The target is an archaeal GyrI-like domain-containing protein: MVVDFAMKRAPKYRVASVRFMGPFNERRIRSEWEGLARWAKSKGLRTGKWFFCEDGAGPRYRFDVAIEIRGAAKSEGKVRIRTLPASPIATVTFNPDDISPRVIYHGLEDWLRGRKKDKTIKRTRAWREVYTGNPWKDSKAWSRAEIQVLVSK

The starting design is an 89-residue minibinder: EKYKLNDDEELVVAAYRAFRKITGKKILMPPPSFYDVDEEEVKKAAEEILKKSKDLEKAFEKLAKKFSKDPNGEVFFFRLYEVILELKK

Folding the sequences together gives this model.
Amino acid sequence: MVVDFAMKRAPKYRVASVRFMGPFNERRIRSEWEGLARWAKSKGLRTGKWFFCEDGAGPRYRFDVAIEIRGAAKSEGKVRIRTLPASPIATVTFNPDDISPRVIYHGLEDWLRGRKKDKTIKRTRAWREVYTGNPWKDSKAWSRAEIQVLVSK
Amino acid sequence: EKYKLNDDEELVVAAYRAFRKITGKKILMPPPSFYDVDEEEVKKAAEEILKKSKDLEKAFEKLAKKFSKDPNGEVFFFRLYEVILELKK
Repeated sequence: MVVDFAMKRAPKYRVASVRFMGPFNERRIRSEWEGLARWAKSKGLRTGKWFFCEDGAGPRYRFDVAIEIRGAAKSEGKVRIRTLPASPIATVTFNPDDISPRVIYHGLEDWLRGRKKDKTIKRTRAWREVYTGNPWKDSKAWSRAEIQVLVSK
Repeated sequence: EKYKLNDDEELVVAAYRAFRKITGKKILMPPPSFYDVDEEEVKKAAEEILKKSKDLEKAFEKLAKKFSKDPNGEVFFFRLYEVILELKK
């Protein structure tokens, strides 16, 4: 199986987000994310990409679900309005029906180590799993999952 | 840039597909280091699988069937294959 890795600079993203601690639980992640989407709709906000992420600076397995937004919005209850920073990333788009995200992270790390010209680039603990919409309801969103691993020099 | 999966990565892909087929679960991102599992038990199981099994795909199918009945078993299963990848590294 072959995957296509790239080095890119991700733009900043303005998001509405909800933070929670693990353990990993797919039903909880879906519930929080879909709840966030309903919140954004109730506020009349335009929405974009969906993010499941860890920022790397906090405690391990402190997760965010986030949805890219446009329009006037204020933080409310557990919903925080914030910016995911513009960042250098190692990235791939893939279909999670074909390959585990876990194998993707392993392959990304091996690929980064093998890069002769960029030996100073290192993976951080920060990552983002990105979809163009609800991955449970939109098969196009699911089939074109993006993983972004934030890197540093 | 094209990256070809190695044999161990392909094997974990097969295990992942078996797990999804049996459970019907979509797996976004398993968190590798916040599993509520006995890490020594996981490591022993991983070493045993790597040492004894000629048919890791069949071994993972068995585990996936077992874990489909346990609401917390998927955490052990995902940590197990992460440790297998780490040991093969």

The site takes in the target's N-terminal strand, the loop and helix from Pro96 to Trp111, and a neighboring area that includes Trp127, Glu129, Trp136 and Trp142. Every structure and binding outcome here is a model's prediction, not a measurement. Each candidate is made from, and compared with, the best design so far, called the incumbent. At first this is the starting design, which the model cannot place reliably on the target.

What does K26M, in a binder loop, do? Computed binding stays about level. Methionine removes a positive charge while keeping a long, flexible side chain, but neither version has a dependable pose, so there are no contacts to compare. The mutation is not kept.

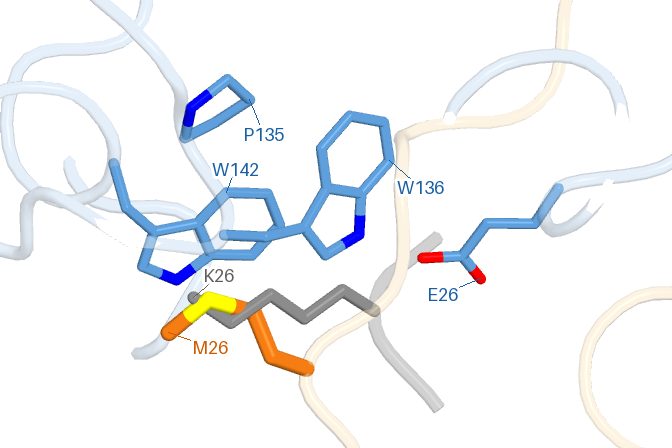
K26M, with the old side chain in gray, the new one in orange, and target residues Glu26, Pro135, Trp136 and Trp142 in blue. In every panel, a dashed line is a polar contact in that particular model; only those that persist from model to model count as bonds in the text.

How does P31H, further along that loop, fare? Computed binding is essentially unchanged. Histidine frees the backbone from proline's ring and offers hydrogen bonds, yet the binder's placement remains uncertain. Pro31 stays.

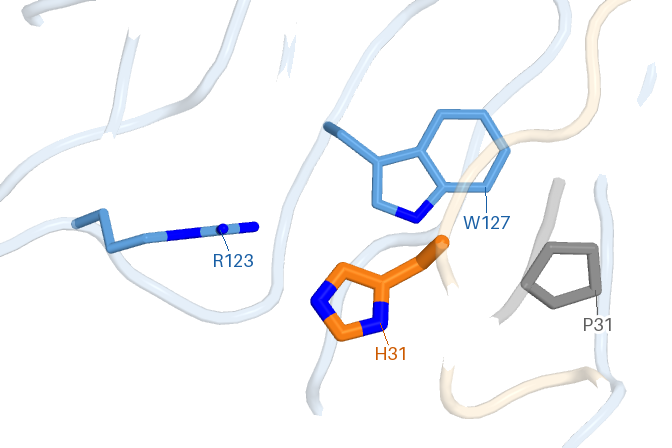
P31H with target Arg123 and Trp127, the old binder laid onto the new pose.

What follows from the loop mutation S33F? Again computed binding hardly moves. Exchanging a small hydroxyl for a large aromatic ring does not settle the binder on the target, and the incumbent stands.

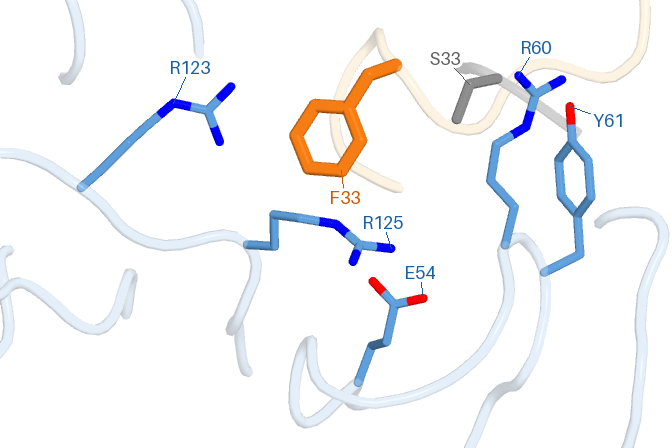
S33F with target Glu54, Arg60, Tyr61, Arg123 and Arg125.

What happens when Y3H, in the binder's first strand, is paired with the loop mutation L28A? Computed binding goes down. Both give up nonpolar surface, which could matter, but without a trustworthy pose the drop cannot be traced to a contact or to either mutation. Both are discarded.

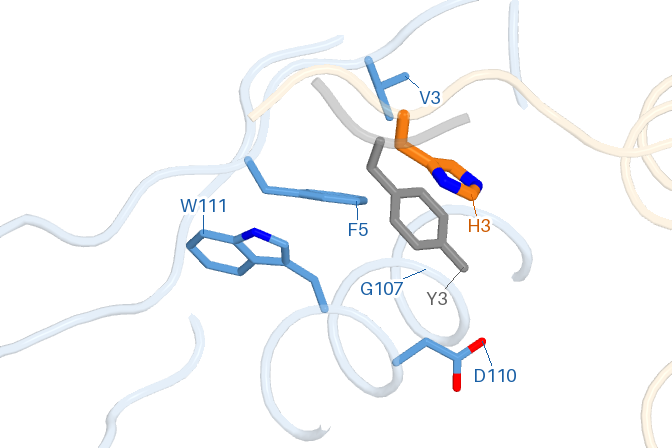
Y3H with target Val3, Phe5, Gly107, Asp110 and Trp111.

What about E9D in the binder's first helix, together with E74A in its fourth? Computed binding holds roughly steady. One acidic side chain is shortened and another removed, and the pose is still unresolved. Neither mutation is kept.

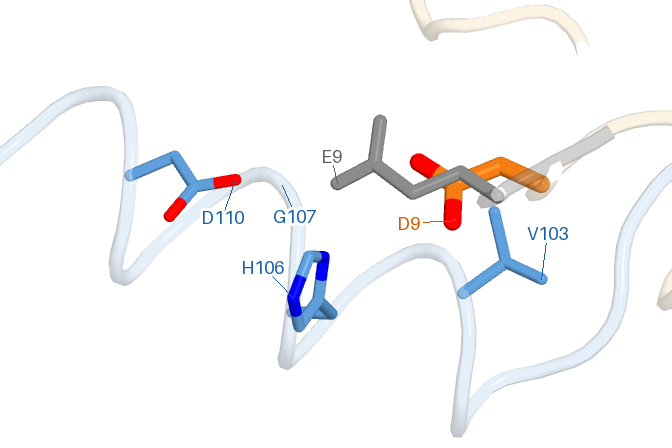
E9D with target Val103, His106, Gly107 and Asp110.

What is the effect of K89E, at the binder's C-terminus? Computed binding is much as before. Reversing this charge gives the binder no clear place on the target, so Lys89 remains.

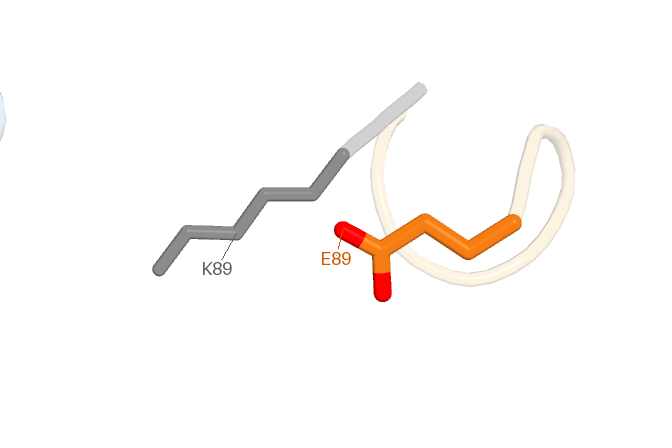
K89E, with the old binder laid onto the new pose and no target residue near enough to draw.

How do E9H and P31V perform together? They leave computed binding about where it was. The helix loses an acid and the loop trades proline for a branched hydrophobic residue, but no reliable interface appears. The incumbent stands.

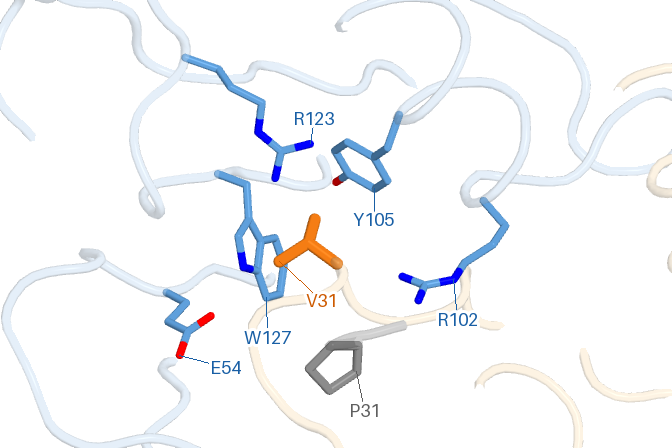
P31V with target Glu54, Arg102, Tyr105, Arg123 and Trp127, the old binder laid onto the new pose.

What does E9K do on its own? Computed binding shows no real change, and the mutation is dropped. Aspartate, histidine and lysine have now all been tried here, but a binder with no settled pose reveals little about what the position prefers.

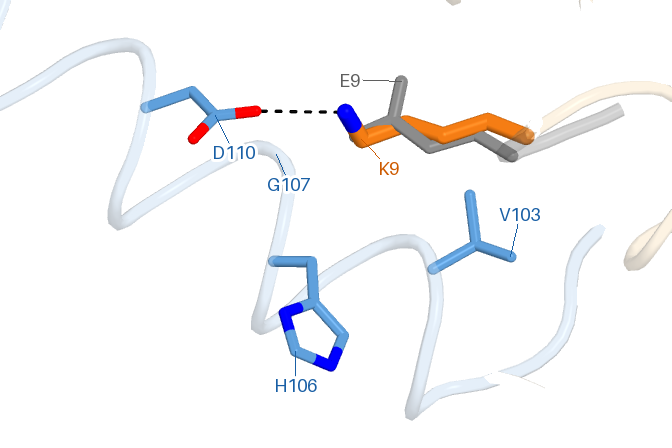
E9K with target Val103, His106, Gly107 and Asp110.

What comes of E1G, at the start of the binder's first strand, combined with M29G in the loop? Computed binding goes up, and this candidate becomes the incumbent. The model now places the binder with confidence. The backbone of binder Gly1 hydrogen-bonds to target Asp4 and to the backbone of target Phe5, as in strand pairing, while the backbone of binder Gly29 hydrogen-bonds to target Glu129.

Since glycine has no side chain and bends readily, it may let the main chain approach the target more closely. Removing Glu1 might also ease repulsion from target Asp4. The two mutations arrive together, so neither can be given the credit.

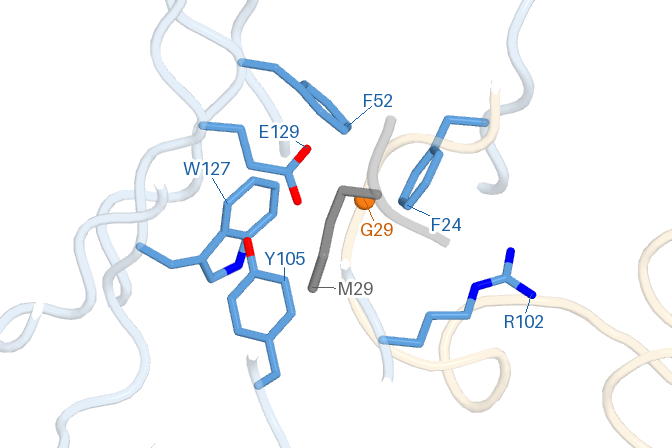
M29G with target Phe24, Phe52, Arg102, Tyr105, Trp127 and Glu129.

How does the new incumbent respond to Y3N with K26I? Computed binding goes down, and the pose becomes uncertain again. In the incumbent, binder Tyr3 pairs its backbone with target Val3, lies against Val3, Phe5, Gly107, Asp110 and Trp111, and hydrogen-bonds to Asp110. Binder Lys26 rests against target Glu26, Pro135, Trp136 and Trp142, with a backbone hydrogen bond to Glu26. Asparagine lacks the broad ring and isoleucine lacks lysine's reach and charge, so either could be responsible. Both are rejected.

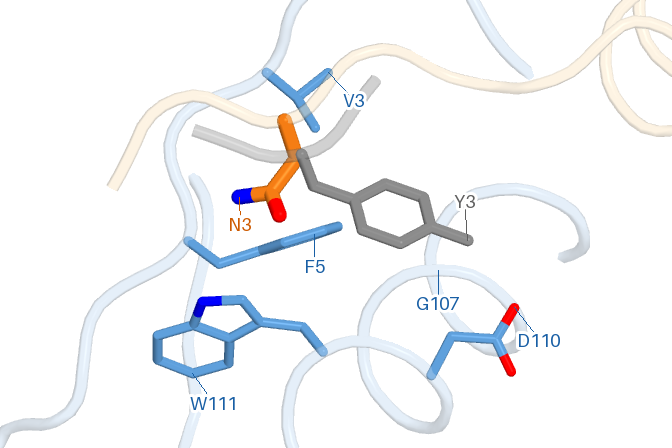
Y3N with target Val3, Phe5, Gly107, Asp110 and Trp111.

What does G29F do to the loop? Computed binding stays about the same. Binder Phe29 touches target Pro101 but lacks the backbone hydrogen bond to Glu129. Binder Arg20, Leu28 and Pro31 gain contact with target Trp142, Trp136 and Trp127 respectively, while binder Lys26 loses target Glu26 and binder Pro30 loses target Tyr105. The gains and losses appear to cancel, and Gly29 is retained.

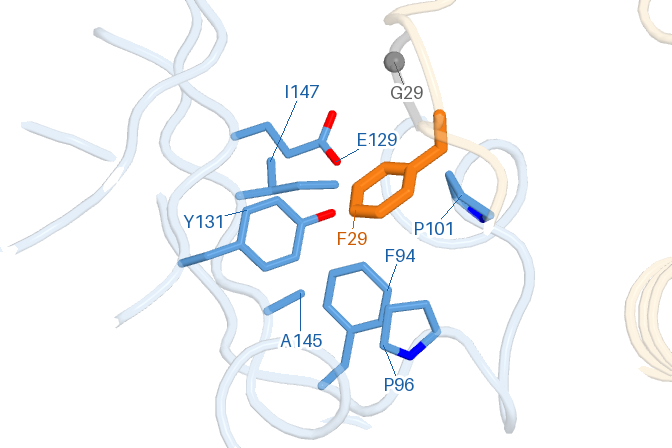
G29F with target Phe94, Pro96, Pro101, Glu129, Tyr131, Ala145 and Ile147.

What happens with Y3L alone? Computed binding goes down, and the model can no longer place the binder reliably. This isolates position 3. Leucine is hydrophobic, but it has neither a flat ring to lay against target Phe5 and Trp111 nor a hydroxyl to offer Asp110. The likely lesson is that the site needs tyrosine's shape, its hydrogen bond or both, which also fits the declines in the candidates carrying histidine and asparagine. Tyr3 stays.

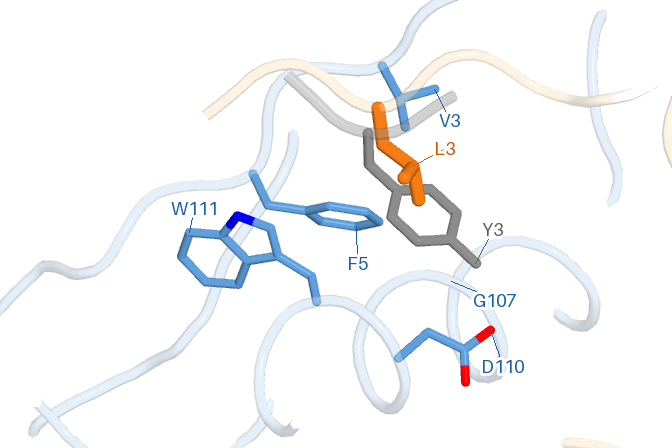
Y3L with target Val3, Phe5, Gly107, Asp110 and Trp111.

What does V75Q, in the binder's fourth helix, bring? Computed binding goes up sharply, making this the incumbent. Neither valine nor glutamine makes lasting contact with the target. Elsewhere, binder Leu28 comes to rest against target Trp136, and binder Ser33 hydrogen-bonds to target Tyr61. Glutamine suits helices better than valine does and might alter how the binder holds its loop, but the contacts alone do not explain so large a gain.

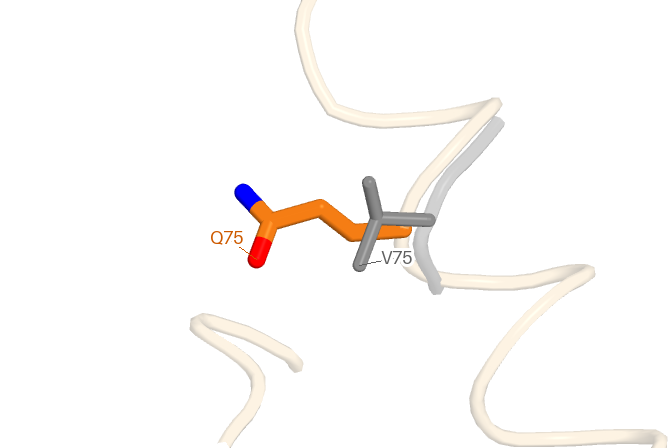
V75Q, with no target residue near enough to draw.

How does G29F fare now that Gln75 is present? Computed binding goes down steeply. Binder Phe29 keeps the backbone hydrogen bond to target Glu129 and nestles against Pro96, Pro101, Glu129 and Trp142. Binder Tyr16, Leu28 and Pro31 also pick up target Pro101, Phe24 and Tyr105 respectively. However, binder Tyr3 loses its contact with target Trp111, binder Arg20 parts from target Asp97, and binder Lys26 loses its hydrogen bond to target Glu26.

The ring may fit only by shifting the binder away from other anchors. Since the same mutation is neutral with Val75, its cost seems to depend on the rest of the design. Gly29 remains.

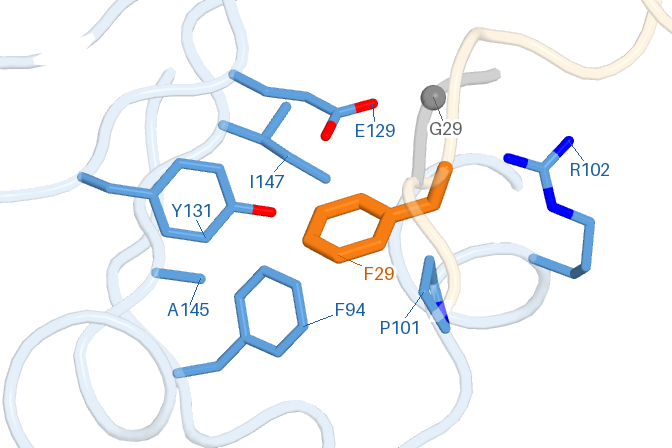
G29F with target Phe94, Pro101, Arg102, Glu129, Tyr131, Ala145 and Ile147.

What do E9L and V13N, a turn apart on the binder's first helix, do together? Computed binding goes up by a wide margin, and both are carried forward. Binder Glu9 lies against target Val103 but also close to the like charge of Asp110. Leu9 keeps the Val103 contact, adds His106 and carries no charge. Binder Asn13 touches target Ile99 and Val103 just as valine does, and adds hydrogen bonds to the backbone of Asp98 and Ser100.

Binder Pro31 also gains contact with target Tyr105, and binder Glu82 and Leu85 engage target His106, while binder Val12 and Leu28 lose target Val103 and Ile29 respectively. Relief of repulsion and new hydrogen bonds are both plausible causes, and they cannot be separated here. Removing the acid may not suffice, since histidine and lysine at position 9 make no difference in the starting design.

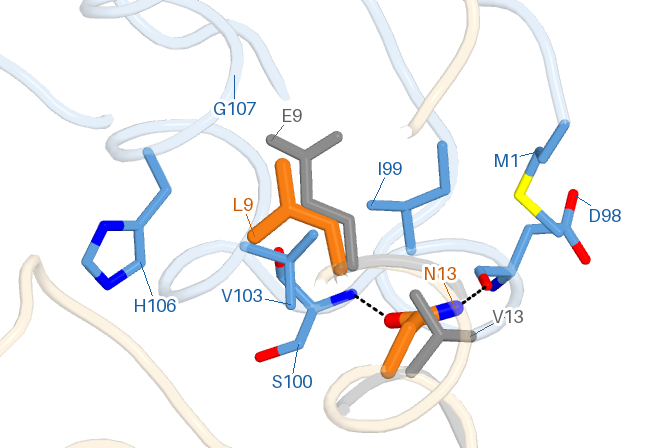
V13N and E9L with target Met1, Asp98, Ile99, Ser100, Val103, His106 and Gly107.

The best design overall carries E1G, E9L, V13N, M29G and V75Q. It has a confidently modelled interface and far better predicted binding than the start: GKYKLNDDLELVNAAYRAFRKITGKKILGPPPSFYDVDEEEVKKAAEEILKKSKDLEKAFEKLAKKFSKDPNGEQFFFRLYEVILELKK

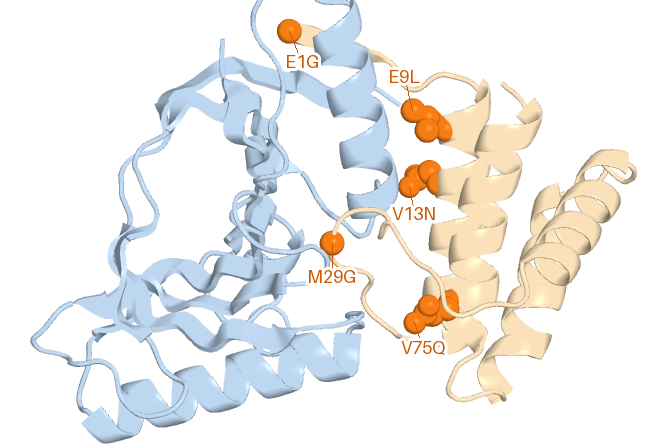
The final complex, with the target in pale blue, the binder in pale orange and the side chains that differ from the start as orange spheres.

For this target, the predictions favor a binder whose N-terminus pairs with the backbone of target Met1, Val3 and Phe5. Glycine serves at binder position 1, and position 3 prefers tyrosine, reaching target Phe5, Trp111 and Asp110. On the binder's first helix, the favored combination is a hydrophobic residue at 9, against target Val103 and His106, and an amide at 13, bonded to the backbone of Asp98 and Ser100. Binder Tyr16 covers target Arg102 and Val103, and binder Arg20 forms a salt bridge with target Asp97, though neither is tested by mutation.

In the binder's loop, the modelled interface uses Lys26 and Leu28 against target Trp136 and Trp142, Gly29 for backbone bonds to Arg102 and Glu129, and Pro30 and Pro31 against Tyr105. Binder Glu82 and Leu85 meet target His106, and glutamine is favored at 75 despite making no steady contact. The predictions argue against replacing Tyr3 with a smaller residue, against a bulky ring at 29 once Gln75 is present and, more tentatively, against an acid at 9 beside target Asp110.